Editing an antibody Fv against a Fervidicoccus fontis biotin-binding subunit

The target is the biotin-binding subunit of a carboxyl transferase from Fervidicoccus fontis, or possibly one domain of it.

Target sequence: MVVVTSKVPGKIVDILVKDGDEVKKNQVLLKIESMKMIIETRSPKDGKVEKIFVSKGDFVQKDKPLLEIS

Starting Fv, with VH and VL each numbered sequentially: VH: EVQLVESGGGLVQPGGSLRLSCAASGFTDISPYYHWVRQAPGKGLEWVAGIRTDNGNTYYADSVKGRFTISADTSKNTAYLQMNSLRAEDTAVYYCARGEPGNILYFAYWGQGTLVTVSS VL: DIQMTQSPSSLSASVGDRVTITCRASQFIYSFTFAWYQQKPGKAPKLLIYGASTLQSGVPSRFSGSGSGTDFTLTISSLQPEDFATYYCQQGRSNPYTFGQGTKVEIK

The predicted pose of the binder on its target:
């Protein structure tokens, strides 16, 4: 069980998974626009998306909890 | 100024149906998360349903699964709760609730509530 | 489902008293998923504390929250007349979201 946090401040521009999805290590979970760049947030392991804590359009700071992978 | 306003409550017989509405105004987020929370007379708070509008996913308490349906019309900034097969134990004040933009884990904003009474 | 159990269910206190209410989760929750609410009769609940310990804007500093994991505490350092209400804890870690059963704080 791991909480995936943002590595950068920015705006959530896309969420590519939903609660209950199976994911693989390195699968892109969501995208953050930071300083005019699109930064991909990838799964640290194989697992299941338990809860997504953020919504498309939200502004997040570095270290904001984004989702939980079990 | 932000506001949530519930409507649609009333008296209904067991087995009946009601549709509740929650009109939201003044919020700036494009993908809001709406919740319904109810409170039976003299009792505590019970979360009933939630909808995440960025993907349309819905979530229900076990007590209402299969009988209640949450939905939203983002163009109208309105959430709905369709309540079917109503039972006496569904008698409660129903609150619409949501968090601040970007916060979906707790309820910073609540409507005034609308009373649903299920009685013969 | 995560059950939230408050203690005590009710208490009587005088103005000026220190009041402590506890909430226990049936399993581990992240502090950022935990909140406290105040509710007065005939009114909607009001968010007091989020993230276990952060006061919502406009909440007096006599309110404080602490705890992590399974054990959380709300403290009112010096009870005021406007604090006589029912208090609820809540977790947002998993669906269904759940509340404690409530703690009613009454005038002694």
């Amino acid at each position: 069980m791991v909480v995936v946090t943002s590595k950068v401040p920015g705006k959530i521009v896309d969420i590519l998974v939903k609660d209950g999805d199976e994911v693989k290590k390195n699968q892109v979970l969501l995208k953050i626009e930071s300083m005019k760049m699109i930064i991909e947030t990838r799964s640290p392991k194989d697992g299941k998306v338990e809860k997504i804590f953020v919504s498309k359009g939200d502004f997040v700071q570095k270290d904001k909890p984004l989702l939980e992978i079990s | 100024e932000v506001q949530l306003v519930e409507s649609g409550g009333g008296l209904v017989q067991p087995g009946g149906s009601l549709r509740l509405s929650c009109a939201a105004s003044g919020f700036t987020d494009i993908s809001p998360y709406y919740h319904w929370v109810r409170q039976a007379p003299g009792k505590g708070l019970e979360w009933v349903a939630g909808i995440r509008t960025d993907n349309g996913n819905t979530y229900y308490a076990d007590s209402v699964k299969g009988r209640f349906t949450i939905s939203a019309d983002t163009s109208k900034n309105t959430a709905y709760l369709q309540m079917n097969s109503l039972r006496a134990e569904d008698t409660a004040v129903y609150y619409c609730a949501r968090g601040e933009p970007g916060n979906i884990l707790y309820f910073a904003y609540w409507g005034q509530g609308t009373l649903v009474t299920v009685s013969s | 489902d995560i059950q939230m159990t408050q203690s005590p269910s009710s208490l009587s206190a005088s103005v000026g008293d220190r009041v402590t209410i506890t909430c226990r989760a049936s399993q581990f929750i992240y502090s950022f998923t935990f909140a406290w609410y105040q509710q007065k009769p005939g009114k909607a609940p009001k968010l007091l504390i989020y993230g276990a310990s952060t006061l919502q804007s406009g909440v007096p500093s006599r309110f404080s929250g602490s705890g992590s994991g399974t054990d959380f505490t709300l403290t009112i350092s010096s009870l005021q007349p406007e604090d006589f209400a029912t208090y609820y804890c809540q977790q947002g870690r998993s669906n269904p979201y759940t509340f404690g059963q409530g703690t009613k704080v009454e005038i002694k």

All structures and binding outcomes described here are computed predictions, not measurements.

The first candidate combines VH P101R with VL Y97E and is expected to be a stronger binder than the starting design. Where the proline in CDR-H3 has no stable contact, arginine forms a salt bridge with target D58 and hydrogen bonds to target S55 and the K56 backbone. In CDR-L3, glutamate replaces the tyrosine's packing and hydrogen bond to target K51 with a salt bridge. Both edits supply a complementary charge, so either could account for the gain. This candidate becomes the parent.

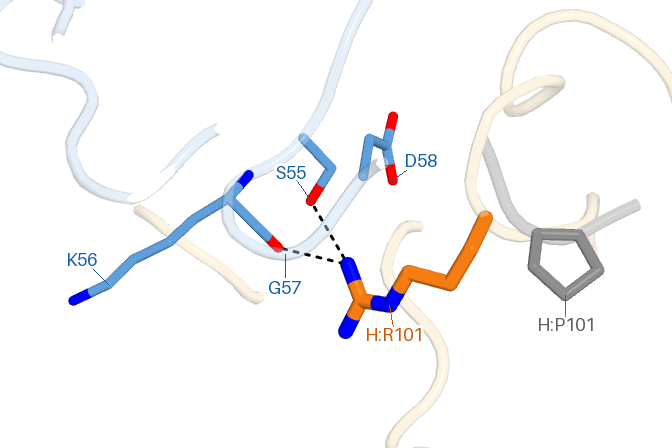
VH P101R beside target S55, K56, G57 and D58, with the old side chain in gray, the new in orange and the target's residues in blue. Each close-up shows one of several predicted models, with close polar atoms joined by dashes; the text counts only contacts that most of the models share.

With VL I29V, predicted binding is improved. Neither isoleucine nor the smaller valine holds a steady contact with the target from this CDR-L1 position, so the contacts offer no explanation. The edit is carried forward.

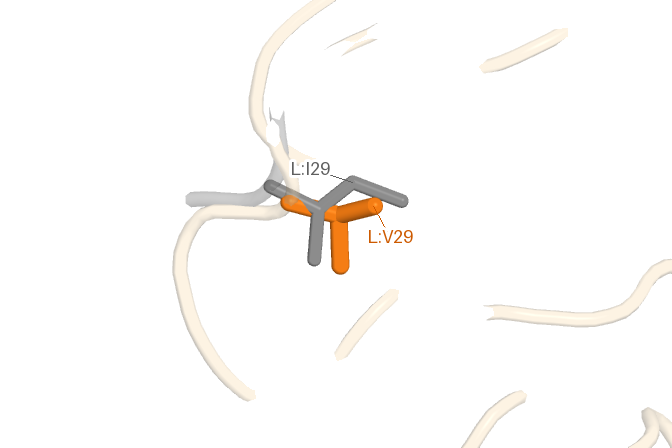
VL I29V, with no target residue near enough to draw.

Pairing VH D29S with VH R101P gives a candidate expected to bind more weakly, and the parent stands. Position 29, in CDR-H1, has no lasting contact in either form. Restoring proline at 101 removes the hydrogen bonds and the salt bridge to target D58, leaving only a glancing contact. That loss may contribute, but the two edits cannot be separated.

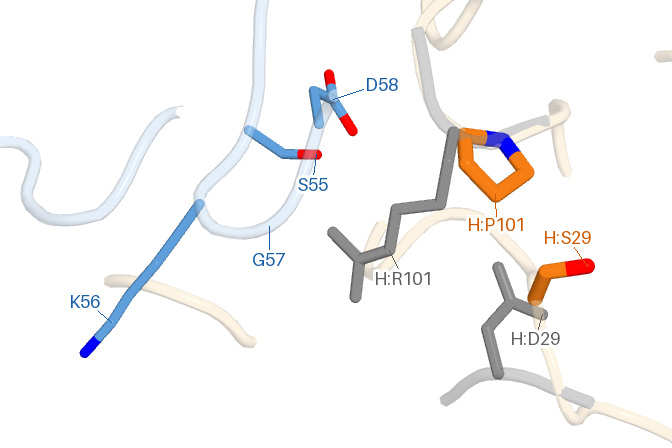
VH R101P and D29S, shown with target S55, K56, G57 and D58.

VH N57R leaves predicted binding essentially unchanged and is not kept. The CDR-H2 asparagine only brushes target K18 and D19, whereas arginine makes a salt bridge and a backbone hydrogen bond with D19. The cost of desolvating and ordering a long charged side chain may cancel the benefit.

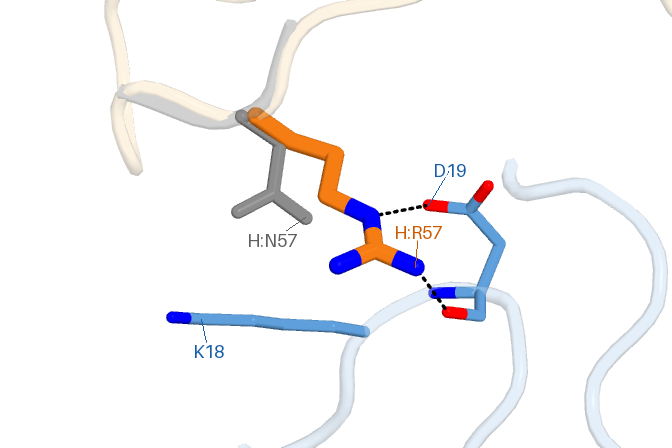
VH N57R next to target K18 and D19.

Predicted binding is sharply reduced by VL R93M. The parent's CDR-L3 arginine forms a salt bridge with target E68, and with methionine the complex can no longer be modelled reliably. Methionine is long and flexible but uncharged, which suggests that the ion pair anchors the interface. The arginine stays.

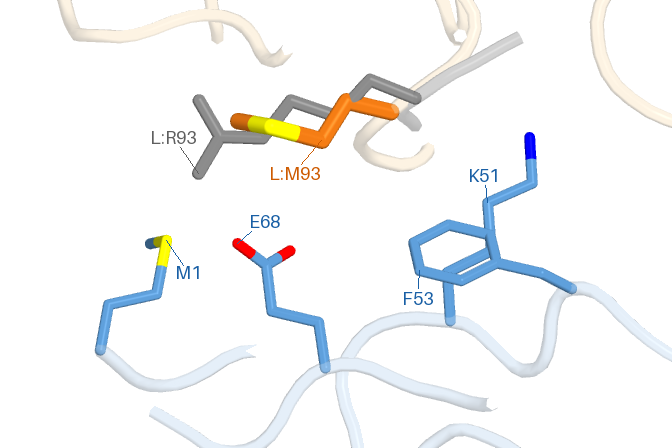
VL R93M among target M1, K51, F53 and E68.

The candidate carrying VL Y30Q and VL G92D is expected to be a much weaker binder and is discarded. In CDR-L1, Y30 lies against target V3, F53 and E68 and hydrogen bonds to E68, while glutamine scarcely reaches this surface. Aspartate at 92, in CDR-L3, trades the glycine's backbone hydrogen bond to target K51 for a salt bridge. Losing the aromatic ring is a plausible cause, although the aspartate may share the blame.

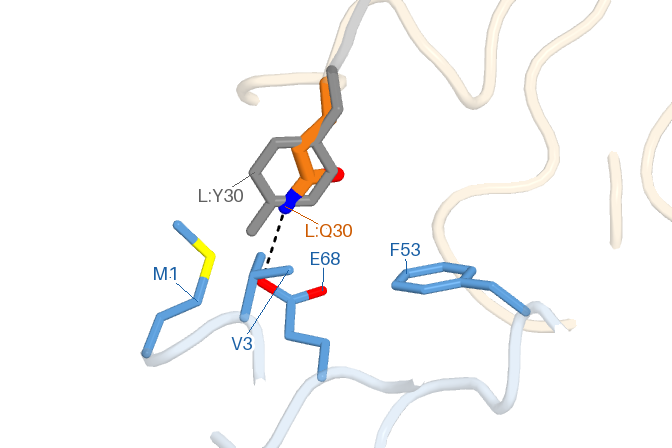
VL Y30Q with target M1, V3, F53 and E68.

VL G92S and VL P96L together improve predicted binding. Serine keeps the backbone hydrogen bond to target K51 and adds another through its hydroxyl. Nearby, VL S94 gains a backbone bond to K51 as VL N95 loses its bond to that lysine, and VH N57 gains one to target D19. Position 96 has no steady contact before or after, though removing proline could let CDR-L3 settle differently. Both edits enter the parent, their separate contributions unknown.

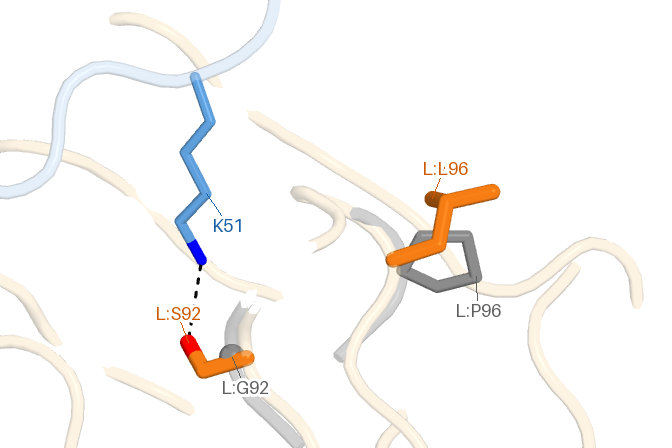
VL G92S and P96L near target K51.

When VH L105F is combined with VL R93K, predicted binding is greatly reduced. In the parent, L105 of CDR-H3 rests on target F53 and R93 pairs with target E68, but the candidate yields no trustworthy arrangement of the complex. Lysine preserves the charge without arginine's reach or forked hydrogen bonding, and phenylalanine may crowd F53. Either could be responsible, and neither is adopted.

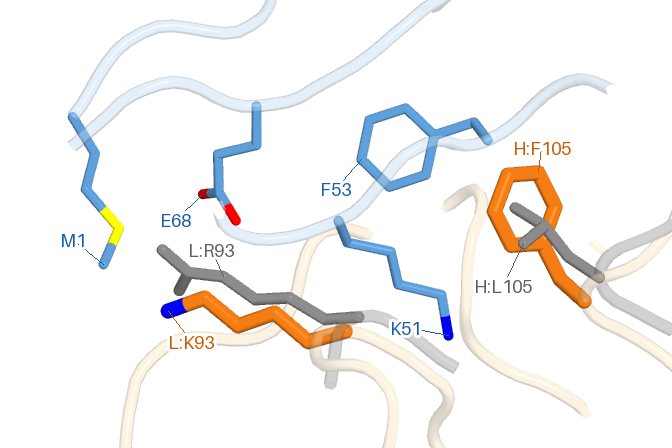
VL R93K and VH L105F, shown with target M1, K51, F53 and E68.

A far weaker binder is also expected from VH N103W with VL S94Y, so the parent is retained. Position 103, in CDR-H3, only grazes target K64 in both forms, and tyrosine at 94 keeps the backbone bond to target K51. VL T33 loses its packing against target F53. The added bulk may disturb the loops, but these small contact changes do not explain so large a drop.

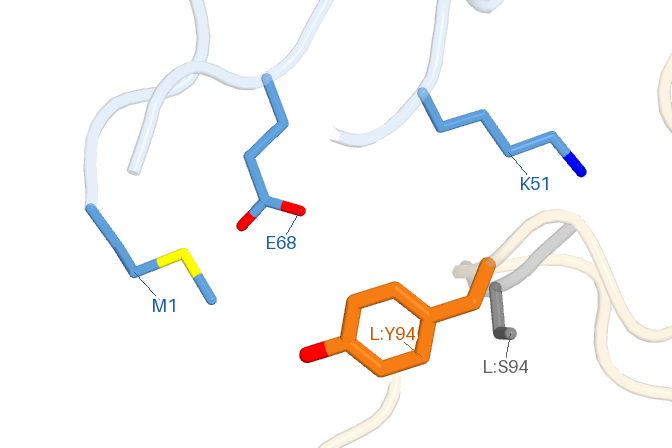
VL S94Y beside target M1, K51 and E68.

The next candidate, VH N55D with VL S92Q, has strongly reduced predicted binding and is set aside. In CDR-H2, aspartate lies against target K18, which asparagine hardly meets, but forms no salt bridge. Glutamine at 92 retains only the backbone bond to target K51, and VH N57 loses its bond to target D19. The larger residue may fit poorly at 92, or the new charge may sit badly near D19.

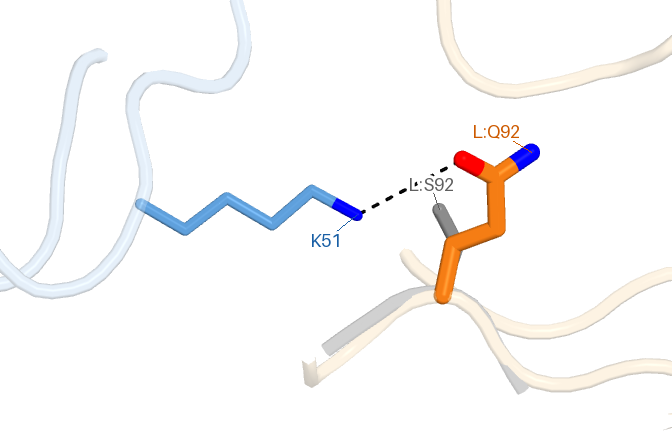
VL S92Q facing target K51.

For VH R101P with VH I104P, predicted binding is about the same as the parent's, and the edits are not kept. The arginine's bonds disappear again, packing at 104 shrinks from target F53, V54 and S55 to V54 alone, and VH G102 loses its backbone bond to target K64. The prolines might compensate by stiffening CDR-H3. Whatever the reason, arginine at 101 appears dispensable in this setting.

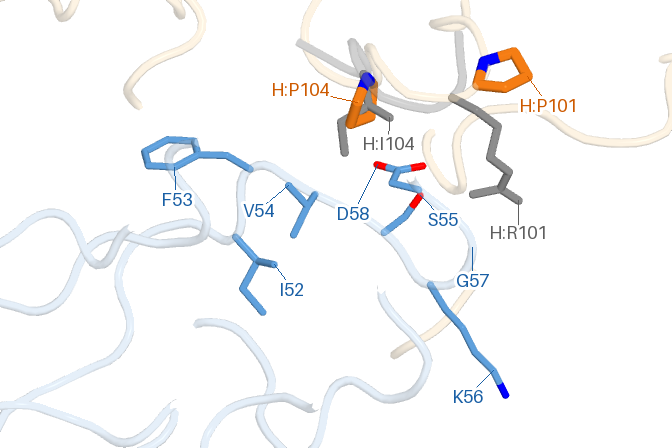
VH I104P and R101P along target I52 through D58.

VH R101N with VH I104K is expected to be a weaker binder, which leaves the parent in place. Asparagine barely reaches target G57 and D58, and lysine at 104 takes over the salt bridge to D58 and the hydrogen bond to target S55. However, the isoleucine's packing is lost, as is that of VL T33 on target F53. New bonds from VH S31 and Y33 to the target backbone do not rescue the candidate, perhaps because polar contacts substitute poorly for nonpolar cover here.

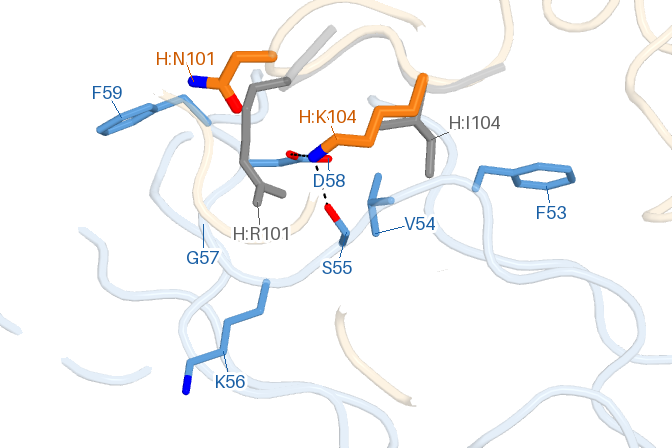
VH I104K and R101N along target F53 through F59.

Introducing VH G102R and VL S92E reduces predicted binding severely, and both are rejected. The glycine's backbone bonds to target D58 and K64 give way to marginal arginine contacts. Glutamate at 92 forms a salt bridge with target K51 but brings negative charge close to target E68. VH R52 and N57 also lose contacts while new packing appears on target K51 and M1, suggesting that the Fv shifts on the surface.

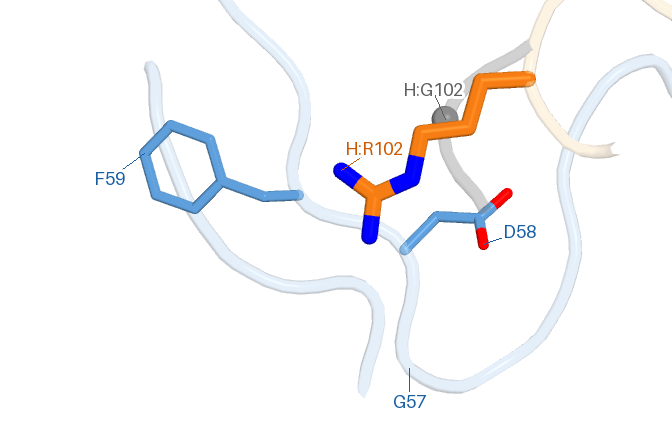
VH G102R near target G57, D58 and F59.

VH R101L alone makes no appreciable difference to predicted binding, so the parent keeps its arginine. Leucine packs against target D58 without the salt bridge or hydrogen bonds, and the VH S31 backbone picks up a bond to target S55. The charge at 101 therefore seems to add little, hinting that the first candidate's gain has some other source, possibly VL Y97E.

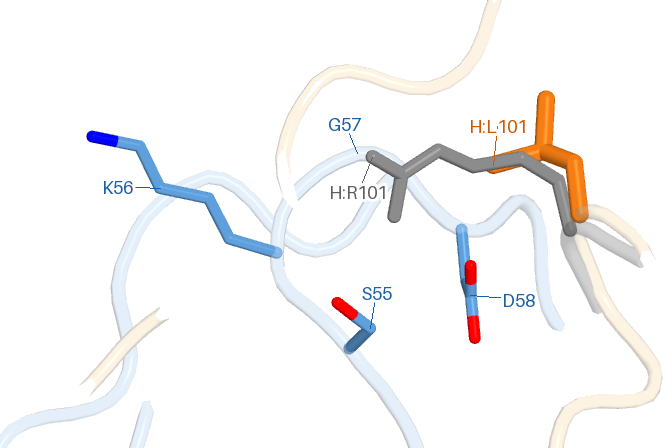
VH R101L beside target S55, K56, G57 and D58.

With VH R52H and VL R93G, the candidate is expected to bind far more weakly and is dropped. The parent's R52, in CDR-H2, packs on target I52 and hydrogen bonds to the backbone of I52 and V54, which the shorter histidine may not reach. Glycine at 93 cannot pair with target E68. No dependable binding geometry emerges, but since changing R93 alone can have that effect, the importance of R52 remains unresolved.

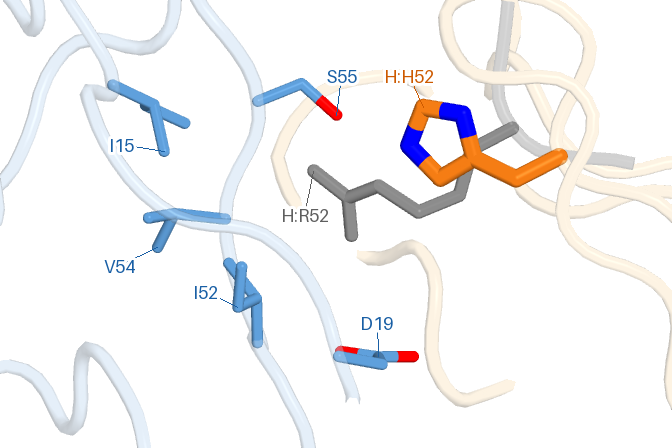
VH R52H with target I15, D19, I52, V54 and S55.

VH L105D reduces predicted binding and is not retained. Aspartate exchanges the leucine's packing on target F53 for a salt bridge with target K51. Meanwhile VH I104 loses contact with target V54 and S55, and VL S92 loses its side-chain bond to K51. Covering the aromatic ring appears more valuable than giving that lysine another partner.

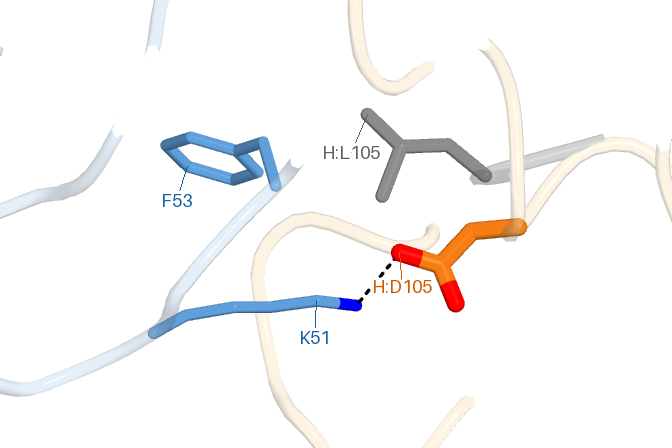
VH L105D near target K51 and F53.

The best design overall is thus the parent carrying VH P101R and VL I29V, G92S, P96L and Y97E. It is expected to be a much stronger binder than the starting Fv, and its interface is modelled with confidence.

Final sequence: VH: EVQLVESGGGLVQPGGSLRLSCAASGFTDISPYYHWVRQAPGKGLEWVAGIRTDNGNTYYADSVKGRFTISADTSKNTAYLQMNSLRAEDTAVYYCARGERGNILYFAYWGQGTLVTVSS VL: DIQMTQSPSSLSASVGDRVTITCRASQFVYSFTFAWYQQKPGKAPKLLIYGASTLQSGVPSRFSGSGSGTDFTLTISSLQPEDFATYYCQQSRSNLETFGQGTKVEIK

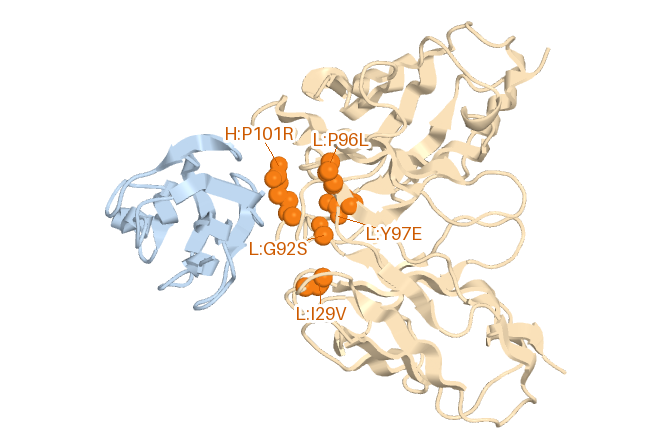
The final complex, with the target in pale blue, the binder in pale orange and side chains that differ from the start as orange spheres.

The predictions favor a binder that covers target F53 with nonpolar side chains and matches the charges nearby. The clearest preferences, each supported by a single edit, are for arginine at VL 93 opposite target E68 and for leucine over aspartate at VH 105. VH I104 and VL Y30, F32 and T33 complete the cover over F53 and its surroundings. Target K51 is well served by glutamate at VL 97, a small serine at VL 92 and the CDR-L3 backbone. VH R52 and G102 supply hydrogen bonds worth preserving, although their edits are never tested alone.

The predictions disfavor charged replacements at VH 104 and 105, residues larger than serine at VL 92, and added aromatic bulk in the CDR3 loops, with most of this evidence coming from paired edits. They are largely indifferent to salt bridges from VH 57 and 101 to target D19 and D58. An added ion pair is therefore no assurance of better predicted binding, least of all when it costs packing on target F53.